An antibody binding this site had to cover a mostly helical surface on which acidic side chains lie beside hydrophobic ones and polar amides, so charge pairing, nonpolar contact and hydrogen bonding all had to be accommodated close together. The target was 15730_t:CDS:1 from Acaulospora morrowiae, possibly a single domain of it, and the binder was an antibody Fv. All structures and binding effects described here were computed, and none is an experimental finding.

Target sequence: MQFDKLMENIENLNLDTELLDRTTPKINWKGQPLSISHLPHYDALHSKEAHVASTLRLTPIQYLTSKNTLVSSARRYIQKSLPFRKSDAQKLLRIDVNKASKLWEFFMQVKWI

Starting Fv: VH: DVQLQESGPSLVKPSQTLSLTCSVTGDPDTSGKNSWIRKFPGNRLEYMGYVMPHEPTYYNPSLKSRISITRDTSKNQYYLDLNSVTTEDTATYYCANRSLGYWGQGTLVTVSA VL: DIVLTQSPATLSVTPGNSVSLSCRASQSVGRRLHWYQQKSHESPRLLIKFASFRASGIPSRFSGSGSGTDFTLSINSVETEDFGMYFCQQSHRNPRTFGGGTKLEIK

The predicted pose of the binder on its target:
């Protein structure tokens, strides 16, 4: 998927950043944070999203792709009256299953899912 | 191949409610925002708010509780109501969708005694 | 609200020359900054989305750059149909806001 299409899809999710602005992400990881500020598309992340991506050792594009997939899938589950569980995120994302779980927790914290 | 067209009165008296309709034809998009924007004399643009499926309607705080945006999906129509208008509400009113990629032609509404 | 300040307010150019239009945000908007053209008696037309991506059907003489707070719209070899108003718009936070515009006119 081209980056501009990815961003357009994310924009259409209509995510509220006001709660994110007031939230301190409860995120940790065993390894050192990844330095991502020099990577392509870093400036497309909210500063707290950049912290989460860096902590989970995800590049900006990996984070944005995971965000789009996870949030859009959660909305489809809600439309079908199905719970969207941490294990669903693990199955849907093409990243480390523990990173997927941490993303699920973060998105729950900021009410995006 | 989406077409939007605004309709409604061109003249409204102060203290009355301004009511406009946006009619959408062509390829329907049921997932995005349907927005209202106005352009004041002097080229100042103001984003007024939006309605979209399955989400709360958004209103610009500058309009406080004067604004209502609703939809009738069976008619592919979207509505703007702006209560208690003054001469400062004189503007060209636009509806737009798909991340402001498609705009109606605009309708000038003059508020005058 | 995020304030977008466009400069200059008016830009006079001879067709064939190139110009740059500035948009400055009061706080970072990342890359969620978009550019529109509006000619007299017409609706706004989306030119550039997400700072640097041309919308469908937009000529390659239009380009955008910048991120964060400082953004530029460049028009290489201005054509007579390019004269009109240019607006920037941010989608980082509600309310969405627009810049005050730059009028591009013939010198």
């Amino acid at each position: 998927m081209q980056f501009d299409k990815l961003m357009e899809n994310i924009e259409n999710l209509n995510l509220d950043t006001e709660l994110l602005d007031r939230t301190t992400p409860k995120i940790n990881w065993k390894g050192q944070p990844l330095s991502i500020s020099h990577l392509p598309h870093y400036d497309a992340l909210h500063s707290k999203e950049a912290h989460v991506a860096s902590t989970l050792r995800l590049t900006p594009i990996q984070y944005l792709t995971s965000k789009n997939t996870l949030v859009s899938s959660a909305r489809r589950y809600i439309q079908k009256s199905l719970p969207f569980r941490k294990s669903d995120a693990q199955k849907l994302l093409r990243i480390d299953v523990n990173k997927a779980s941490k993303l699920w927790e973060f998105f729950m914290q900021v009410k995006w899912i | 191949d989406v077409q939007l067209q605004e309709s409604g009165p061109s003249l409204v008296k102060p203290s009355q409610t301004l009511s406009l309709t946006c009619s959408v034809t062509g390829d329907p998009d049921t997932s995005g925002k349907n927005s209202w924007i106005r352009k004041f004399p002097g080229n100042r643009l103001e984003y007024m708010g939006y309605v979209m499926p399955h989400e709360p309607t958004y209103y610009n705080p500058s309009l406080k509780s004067r604004i209502s945006i609703t939809r009738d999906t069976s008619k592919n129509q979207y509505y703007l109501d702006l209560n208690s208008v003054t001469t400062e509400d004189t503007a060209t009113y636009y509806c737009a969708n798909r991340s402001l990629g498609y705009w109606g032609q605009g309708t000038l509404v003059t508020v005058s005694a | 609200d995020i304030v977008l300040t466009q400069s200059p307010a008016t830009l006079s150019v001879t067709p064939g020359n190139s110009v740059s239009l500035s948009c400055r945000a009061s706080q970072s908007v990342g890359r969620r900054l978009h550019w529109y053209q509006q000619k007299s008696h017409e609706s706004p037309r989306l030119l550039i989305k997400f700072a640097s991506f041309r919308a469908s059907g937009i000529p390659s003489r239009f380009s955008g750059s910048g991120s964060g707070t400082d953004f530029t719209l460049s028009i290489n070899s201005v054509e007579t149909e390019d004269f009109g108003m240019y607006f920037c718009q941010q989608s980082h936070r509600n309310p969405r806001t627009f810049g005050g515009g730059t009028k591009l006119e013939i010198k």

Binder residues carry the prefix H: (heavy chain) or L: (light chain) and are numbered sequentially along each chain, while unprefixed residues belong to the target. In the starting model, the light chain met Phe3, Met7 and the acidic Asp4, Glu8, Glu11, Asp21 and Asp43. The heavy chain reached Asn12, Asn14 and Arg75. Each step made one swap in the best design so far and was compared with that design.

In step 1, L:F53D in CDR-L2 was predicted to impair binding. L:Phe53 had rested against Phe3 and Asp4, whereas the variant could not be placed reliably on the target. Aspartate removes a broad nonpolar face and would bring negative charge close to Asp4, either of which could be costly.

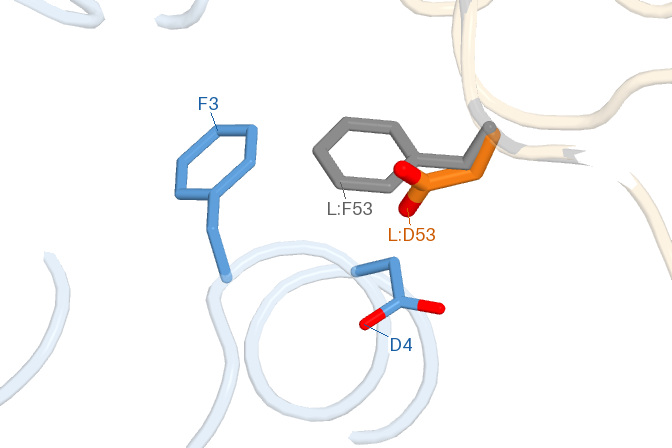
L:F53D, laid onto the earlier pose, is shown by Phe3 and Asp4, with the old side chain gray, the new one orange and target residues blue. Only one of the repeated predictions is pictured each time, with dashes for its possible hydrogen bonds; only those that persist from model to model count as bonds in the text.

Step 2, L:R96T in CDR-L3, lowered predicted affinity. L:Arg96 had formed a salt bridge with Glu11, and the variant's binding mode was uncertain. Threonine is short and neutral, so it probably lacked the reach and charge to replace that pairing.

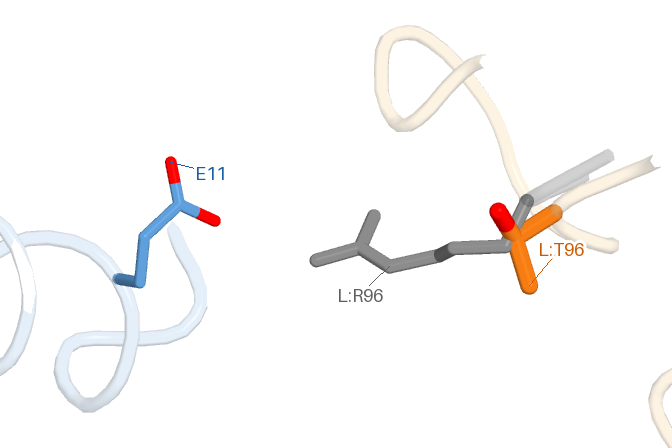
L:R96T is shown with Glu11.

With L:F53I in step 3, predicted affinity was lower. No dependable arrangement of the complex emerged. Isoleucine is hydrophobic but branched, which suggested that nonpolar character alone could not replace a flat ring against Phe3 and Asp4.

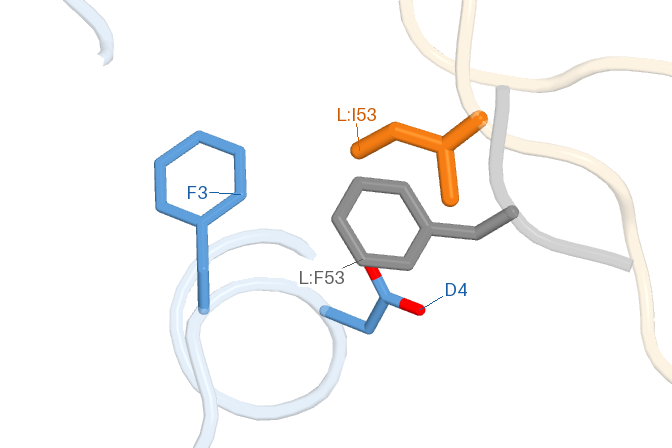
L:F53I is shown beside Phe3 and Asp4.

L:F53P, in step 4, was predicted to weaken binding, again without a trustworthy pose. Proline offers much less surface to Phe3 and Asp4 and also constrains the backbone. Loss of the aromatic ring was the simplest explanation shared by the swaps here.

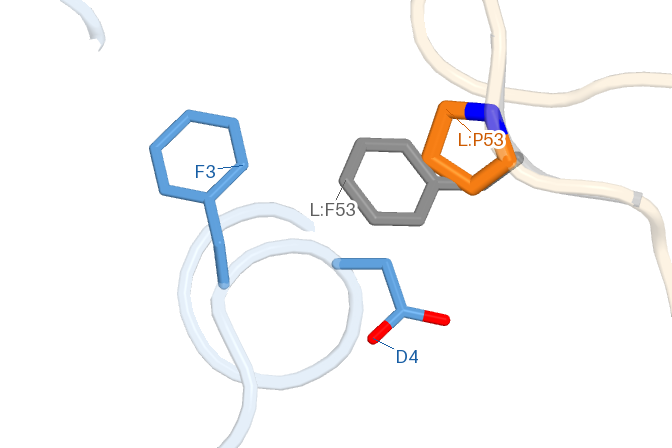
L:F53P is laid onto the earlier pose near Phe3 and Asp4.

Step 5 introduced H:S99P in CDR-H3, and predicted affinity was much higher. H:Ser99 had hydrogen-bonded to Asn12, while the proline only grazed Glu11, Asn12 and Asn14. Around it, H:Lys33 gained a hydrogen bond to the Asn12 backbone and H:Leu100 settled against Glu11, although H:Lys33 and H:Tyr50 lost their hydrogen bonds to Asn14. The benefit may have come from this resettling of the heavy chain more than from proline's own contacts. The swap was carried forward.

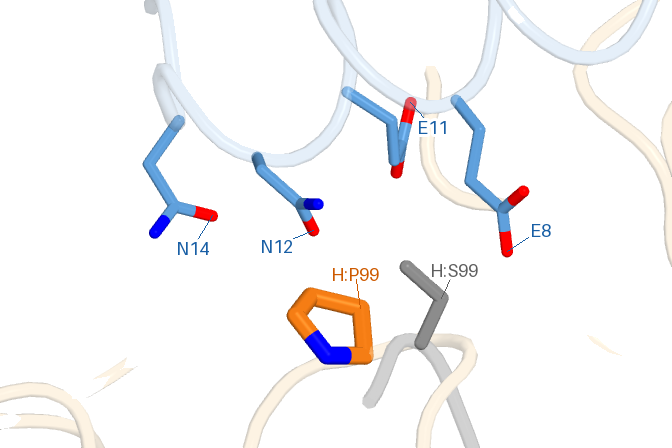
H:S99P is shown among Glu8, Glu11, Asn12 and Asn14.

In step 6, L:S91G in CDR-L3 was predicted to impair binding severely. L:Ser91 had hydrogen-bonded to Glu11, which glycine hardly reached. The salt bridge from L:Arg32 to Glu11 also disappeared, as did the H:Leu100 contact and the bond from H:Lys33 to the Asn12 backbone. Restored hydrogen bonds to Asn14 and contact between H:Glu55 and Arg75 did not compensate. The small hydroxyl seemed to help organize the groups around the Glu11 carboxylate.

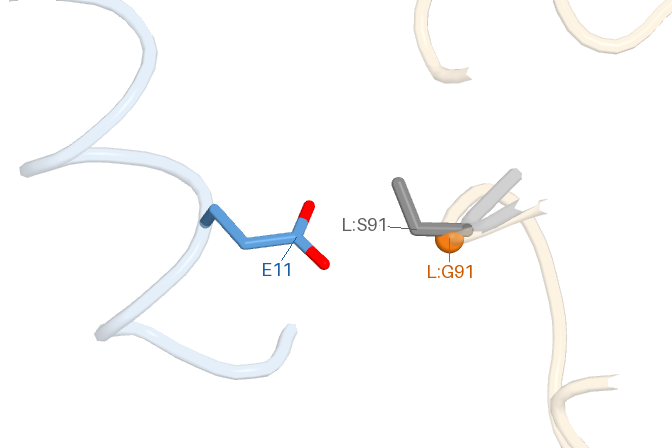
L:S91G is shown next to Glu11.

Predicted affinity was far lower after step 7, H:H54D in CDR-H2. H:His54 had lain against Gln79, and the aspartate formed a hydrogen bond with that residue instead. Meanwhile, H:Lys33 lost the Asn12 backbone and H:Leu100 left Glu11. The new bond apparently could not make up for losing the ring and disturbing contacts elsewhere.

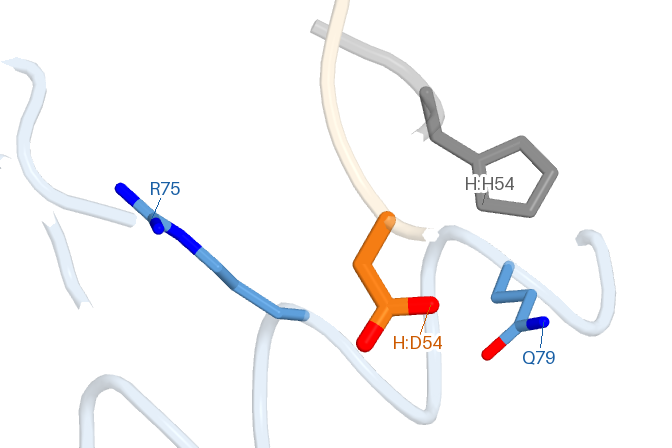
H:H54D is shown with Arg75 and Gln79.

Step 8, L:F53V, brought a large drop in predicted affinity. The variant could not be positioned with confidence. Valine, small and branched, would cover little of the surface that phenylalanine presented to Phe3 and Asp4, consistent with a need for the ring.

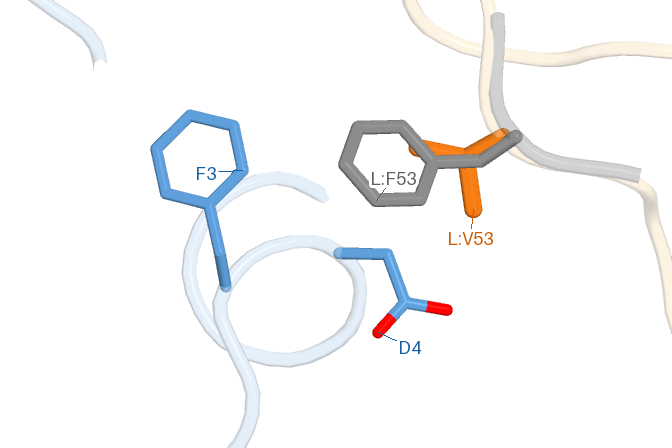
L:F53V is laid onto the earlier pose beside Phe3 and Asp4.

In step 9, L:F50D in CDR-L2 was predicted to impair binding greatly. L:Phe50 had spanned Met7, Glu8 and Glu11, and the variant's placement was unresolved. A ring can lie along methionine and the aliphatic parts of glutamates, whereas aspartate would probably give up that contact and repel the carboxylates.

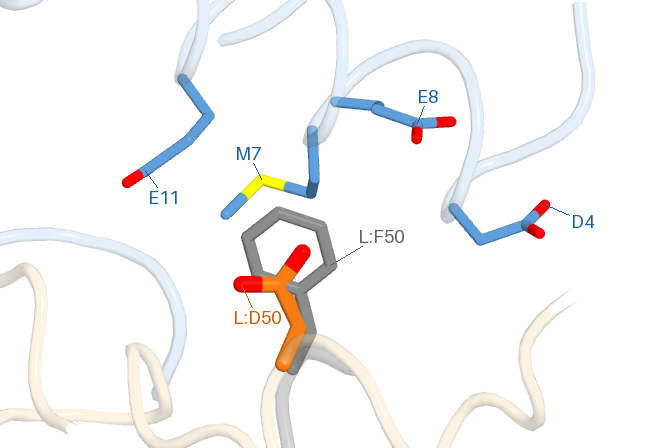
L:F50D is laid onto the earlier pose among Asp4, Met7, Glu8 and Glu11.

Step 10, L:R31M in CDR-L1, was predicted to improve binding. L:Arg31 had contacted Asp43 and Ala44 and formed a salt bridge with Asp43. Methionine gave up the bridge but still touched both residues and also reached Phe3, while L:Arg32 gained a hydrogen bond to the Ala44 backbone. A flexible nonpolar chain seemed to suit this spot better than a charge, despite the acidic neighbor. This variant became the best design so far.

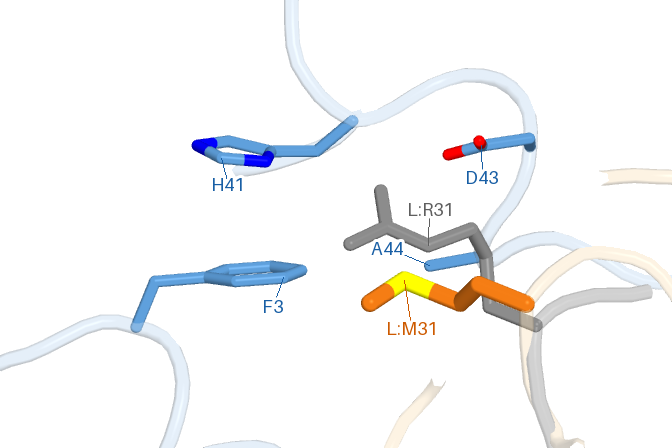
L:R31M is shown with Phe3, His41, Asp43 and Ala44.

H:R98S in CDR-H3, step 11, left predicted affinity essentially unchanged. H:Arg98 had touched Asn12, whereas serine made no lasting contact. Hydrogen bonds appeared from H:Lys33 to the Glu11 backbone and from H:Tyr50 to Asn14, while H:Met52 left Leu13, H:Pro99 left Asn12 and H:Leu100 left Glu11. These changes may have balanced out, and the swap was not kept.

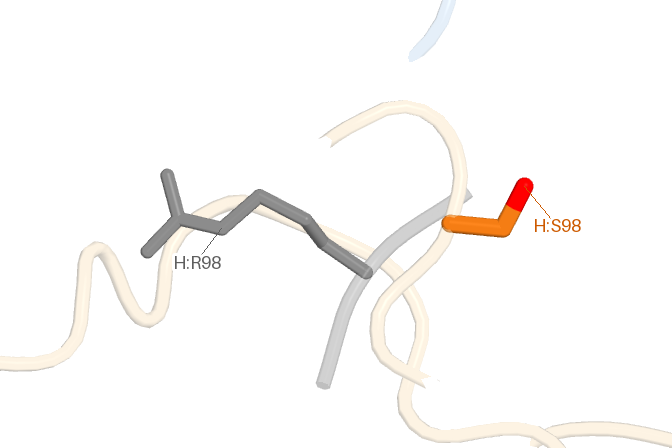
H:R98S is shown with the old binder laid onto the new pose and no target residue near enough to be drawn.

In step 12, H:P99K made little difference to predicted affinity. Proline had contacted Glu11, Asn12 and Asn14, while lysine lay against Glu8 and Asn12 without a salt bridge. H:Tyr50 regained its bond to Asn14, but contacts from H:Met52 to Leu13, H:Leu100 to Glu11 and L:Ser67 to Asp43 were lost. Since lysine did about as well, the earlier gain over serine probably did not require proline's rigidity. Proline was retained.

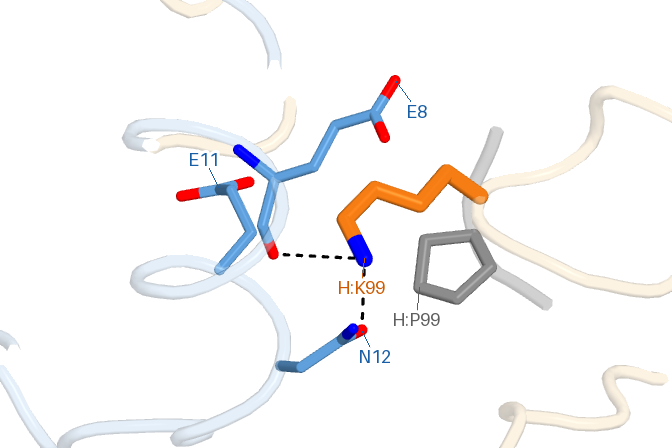
H:P99K is shown near Glu8, Glu11 and Asn12, with the old binder laid onto the new pose.

Step 13 repeated L:F53I in the updated design, and predicted affinity was lower. This time isoleucine was modelled against Phe3 and Asp4, the same partners as phenylalanine. The list of contacts therefore did not explain the loss, though a flat ring may fit these residues more closely.

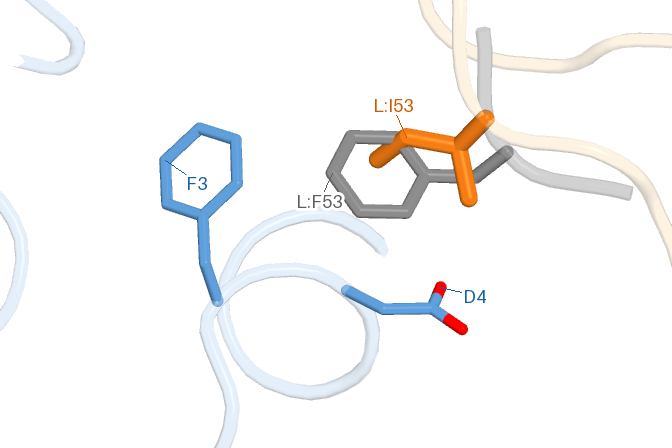
L:F53I is drawn with Phe3 and Asp4.

L:R93F in CDR-L3, step 14, was predicted to impair binding sharply. L:Arg93 had formed a salt bridge with Asp21, while phenylalanine found no steady partner. H:Pro99 and H:Leu100 also withdrew from Glu11, and L:Met31 from Asp43, although H:His54 gained a hydrogen bond to Gln79. The charge pair may have helped hold the wider interface in place.

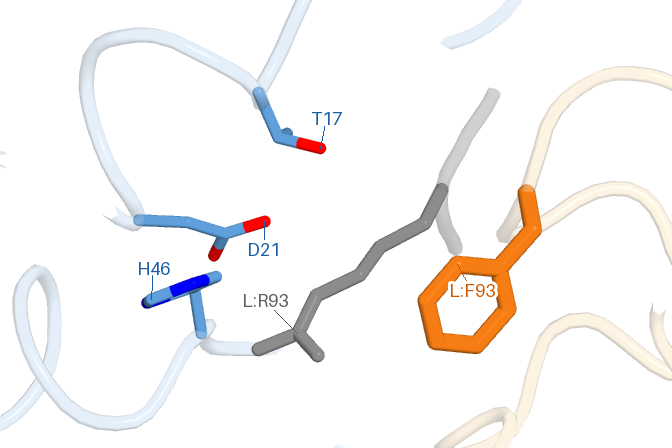
L:R93F is shown with Thr17, Asp21 and His46.

Step 15, L:H92T in CDR-L3, had no clear effect on predicted affinity. Histidine had brushed Thr17 and His46, and threonine brushed only Thr17. Such marginal contacts probably contributed little, and histidine stayed.

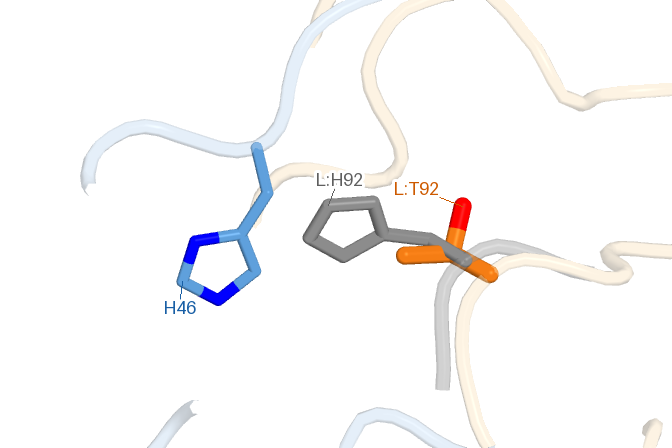
L:H92T is shown near His46.

In step 16, H:K33Q in CDR-H1 was predicted to improve binding greatly. Glutamine kept the hydrogen bond that lysine had made to the Asn12 backbone and added one to Asn14. Its neutral amide can both donate and accept hydrogen bonds, which plausibly suited this uncharged stretch better than a donor-only ammonium group. The gain came even though H:Met52 left Leu13 and L:Arg96 lost its salt bridge with Glu11. The swap was kept.

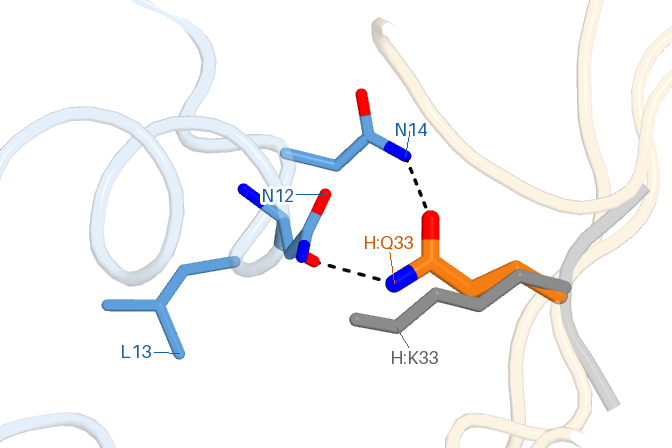
H:K33Q is shown with Asn12, Leu13 and Asn14.

The best design overall combined H:S99P, L:R31M and H:K33Q. Its predicted affinity was much higher than that of the starting Fv, and its interface was modelled with confidence.

Final Fv: VH: DVQLQESGPSLVKPSQTLSLTCSVTGDPDTSGQNSWIRKFPGNRLEYMGYVMPHEPTYYNPSLKSRISITRDTSKNQYYLDLNSVTTEDTATYYCANRPLGYWGQGTLVTVSA VL: DIVLTQSPATLSVTPGNSVSLSCRASQSVGMRLHWYQQKSHESPRLLIKFASFRASGIPSRFSGSGSGTDFTLSINSVETEDFGMYFCQQSHRNPRTFGGGTKLEIK

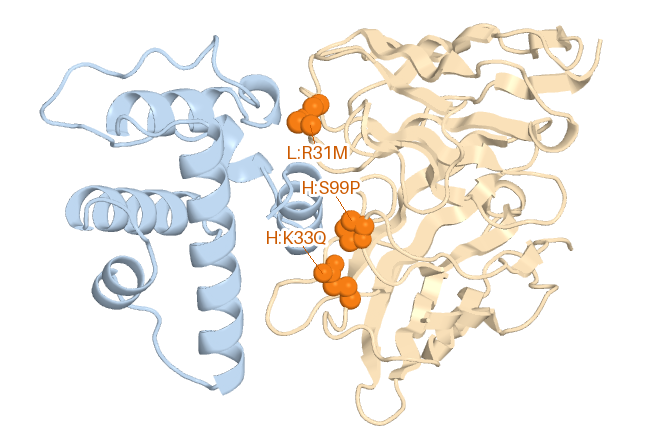
The whole final complex is shown with the target pale blue, the binder pale orange and the side chains that differ from the start as orange spheres.

The predictions favored a binder that met the acidic, partly nonpolar helix with aromatic rings: L:Phe53 against Phe3 and Asp4, and L:Phe50 across Met7, Glu8 and Glu11. They also favored a flexible nonpolar chain at L:Met31 beside Phe3 and Ala44, a hydroxyl at L:Ser91 for Glu11, and a positive charge at L:Arg93 for Asp21. L:Arg96 was preferred to threonine, although it ended up hydrogen-bonded to Asn14 rather than paired with Glu11. Salt bridges from L:Lys49 to Asp4 and Glu8, L:Arg32 to Glu11 and H:Glu55 to Arg75 were present in the final model, but these positions were never varied.

On the heavy chain, the predictions favored a neutral amide at H:Gln33 linking the Asn12 backbone and Asn14, the ring of H:His54 against Ile78 and Gln79, and proline at H:99, with lysine about equally acceptable. H:98 and L:92 each tolerated the small polar residue tried. The changes to avoid, according to the predictions, were aspartate in place of an interface ring, a smaller aliphatic residue at L:53, and removal of the hydroxyl that met Glu11 or the charge that met Asp21.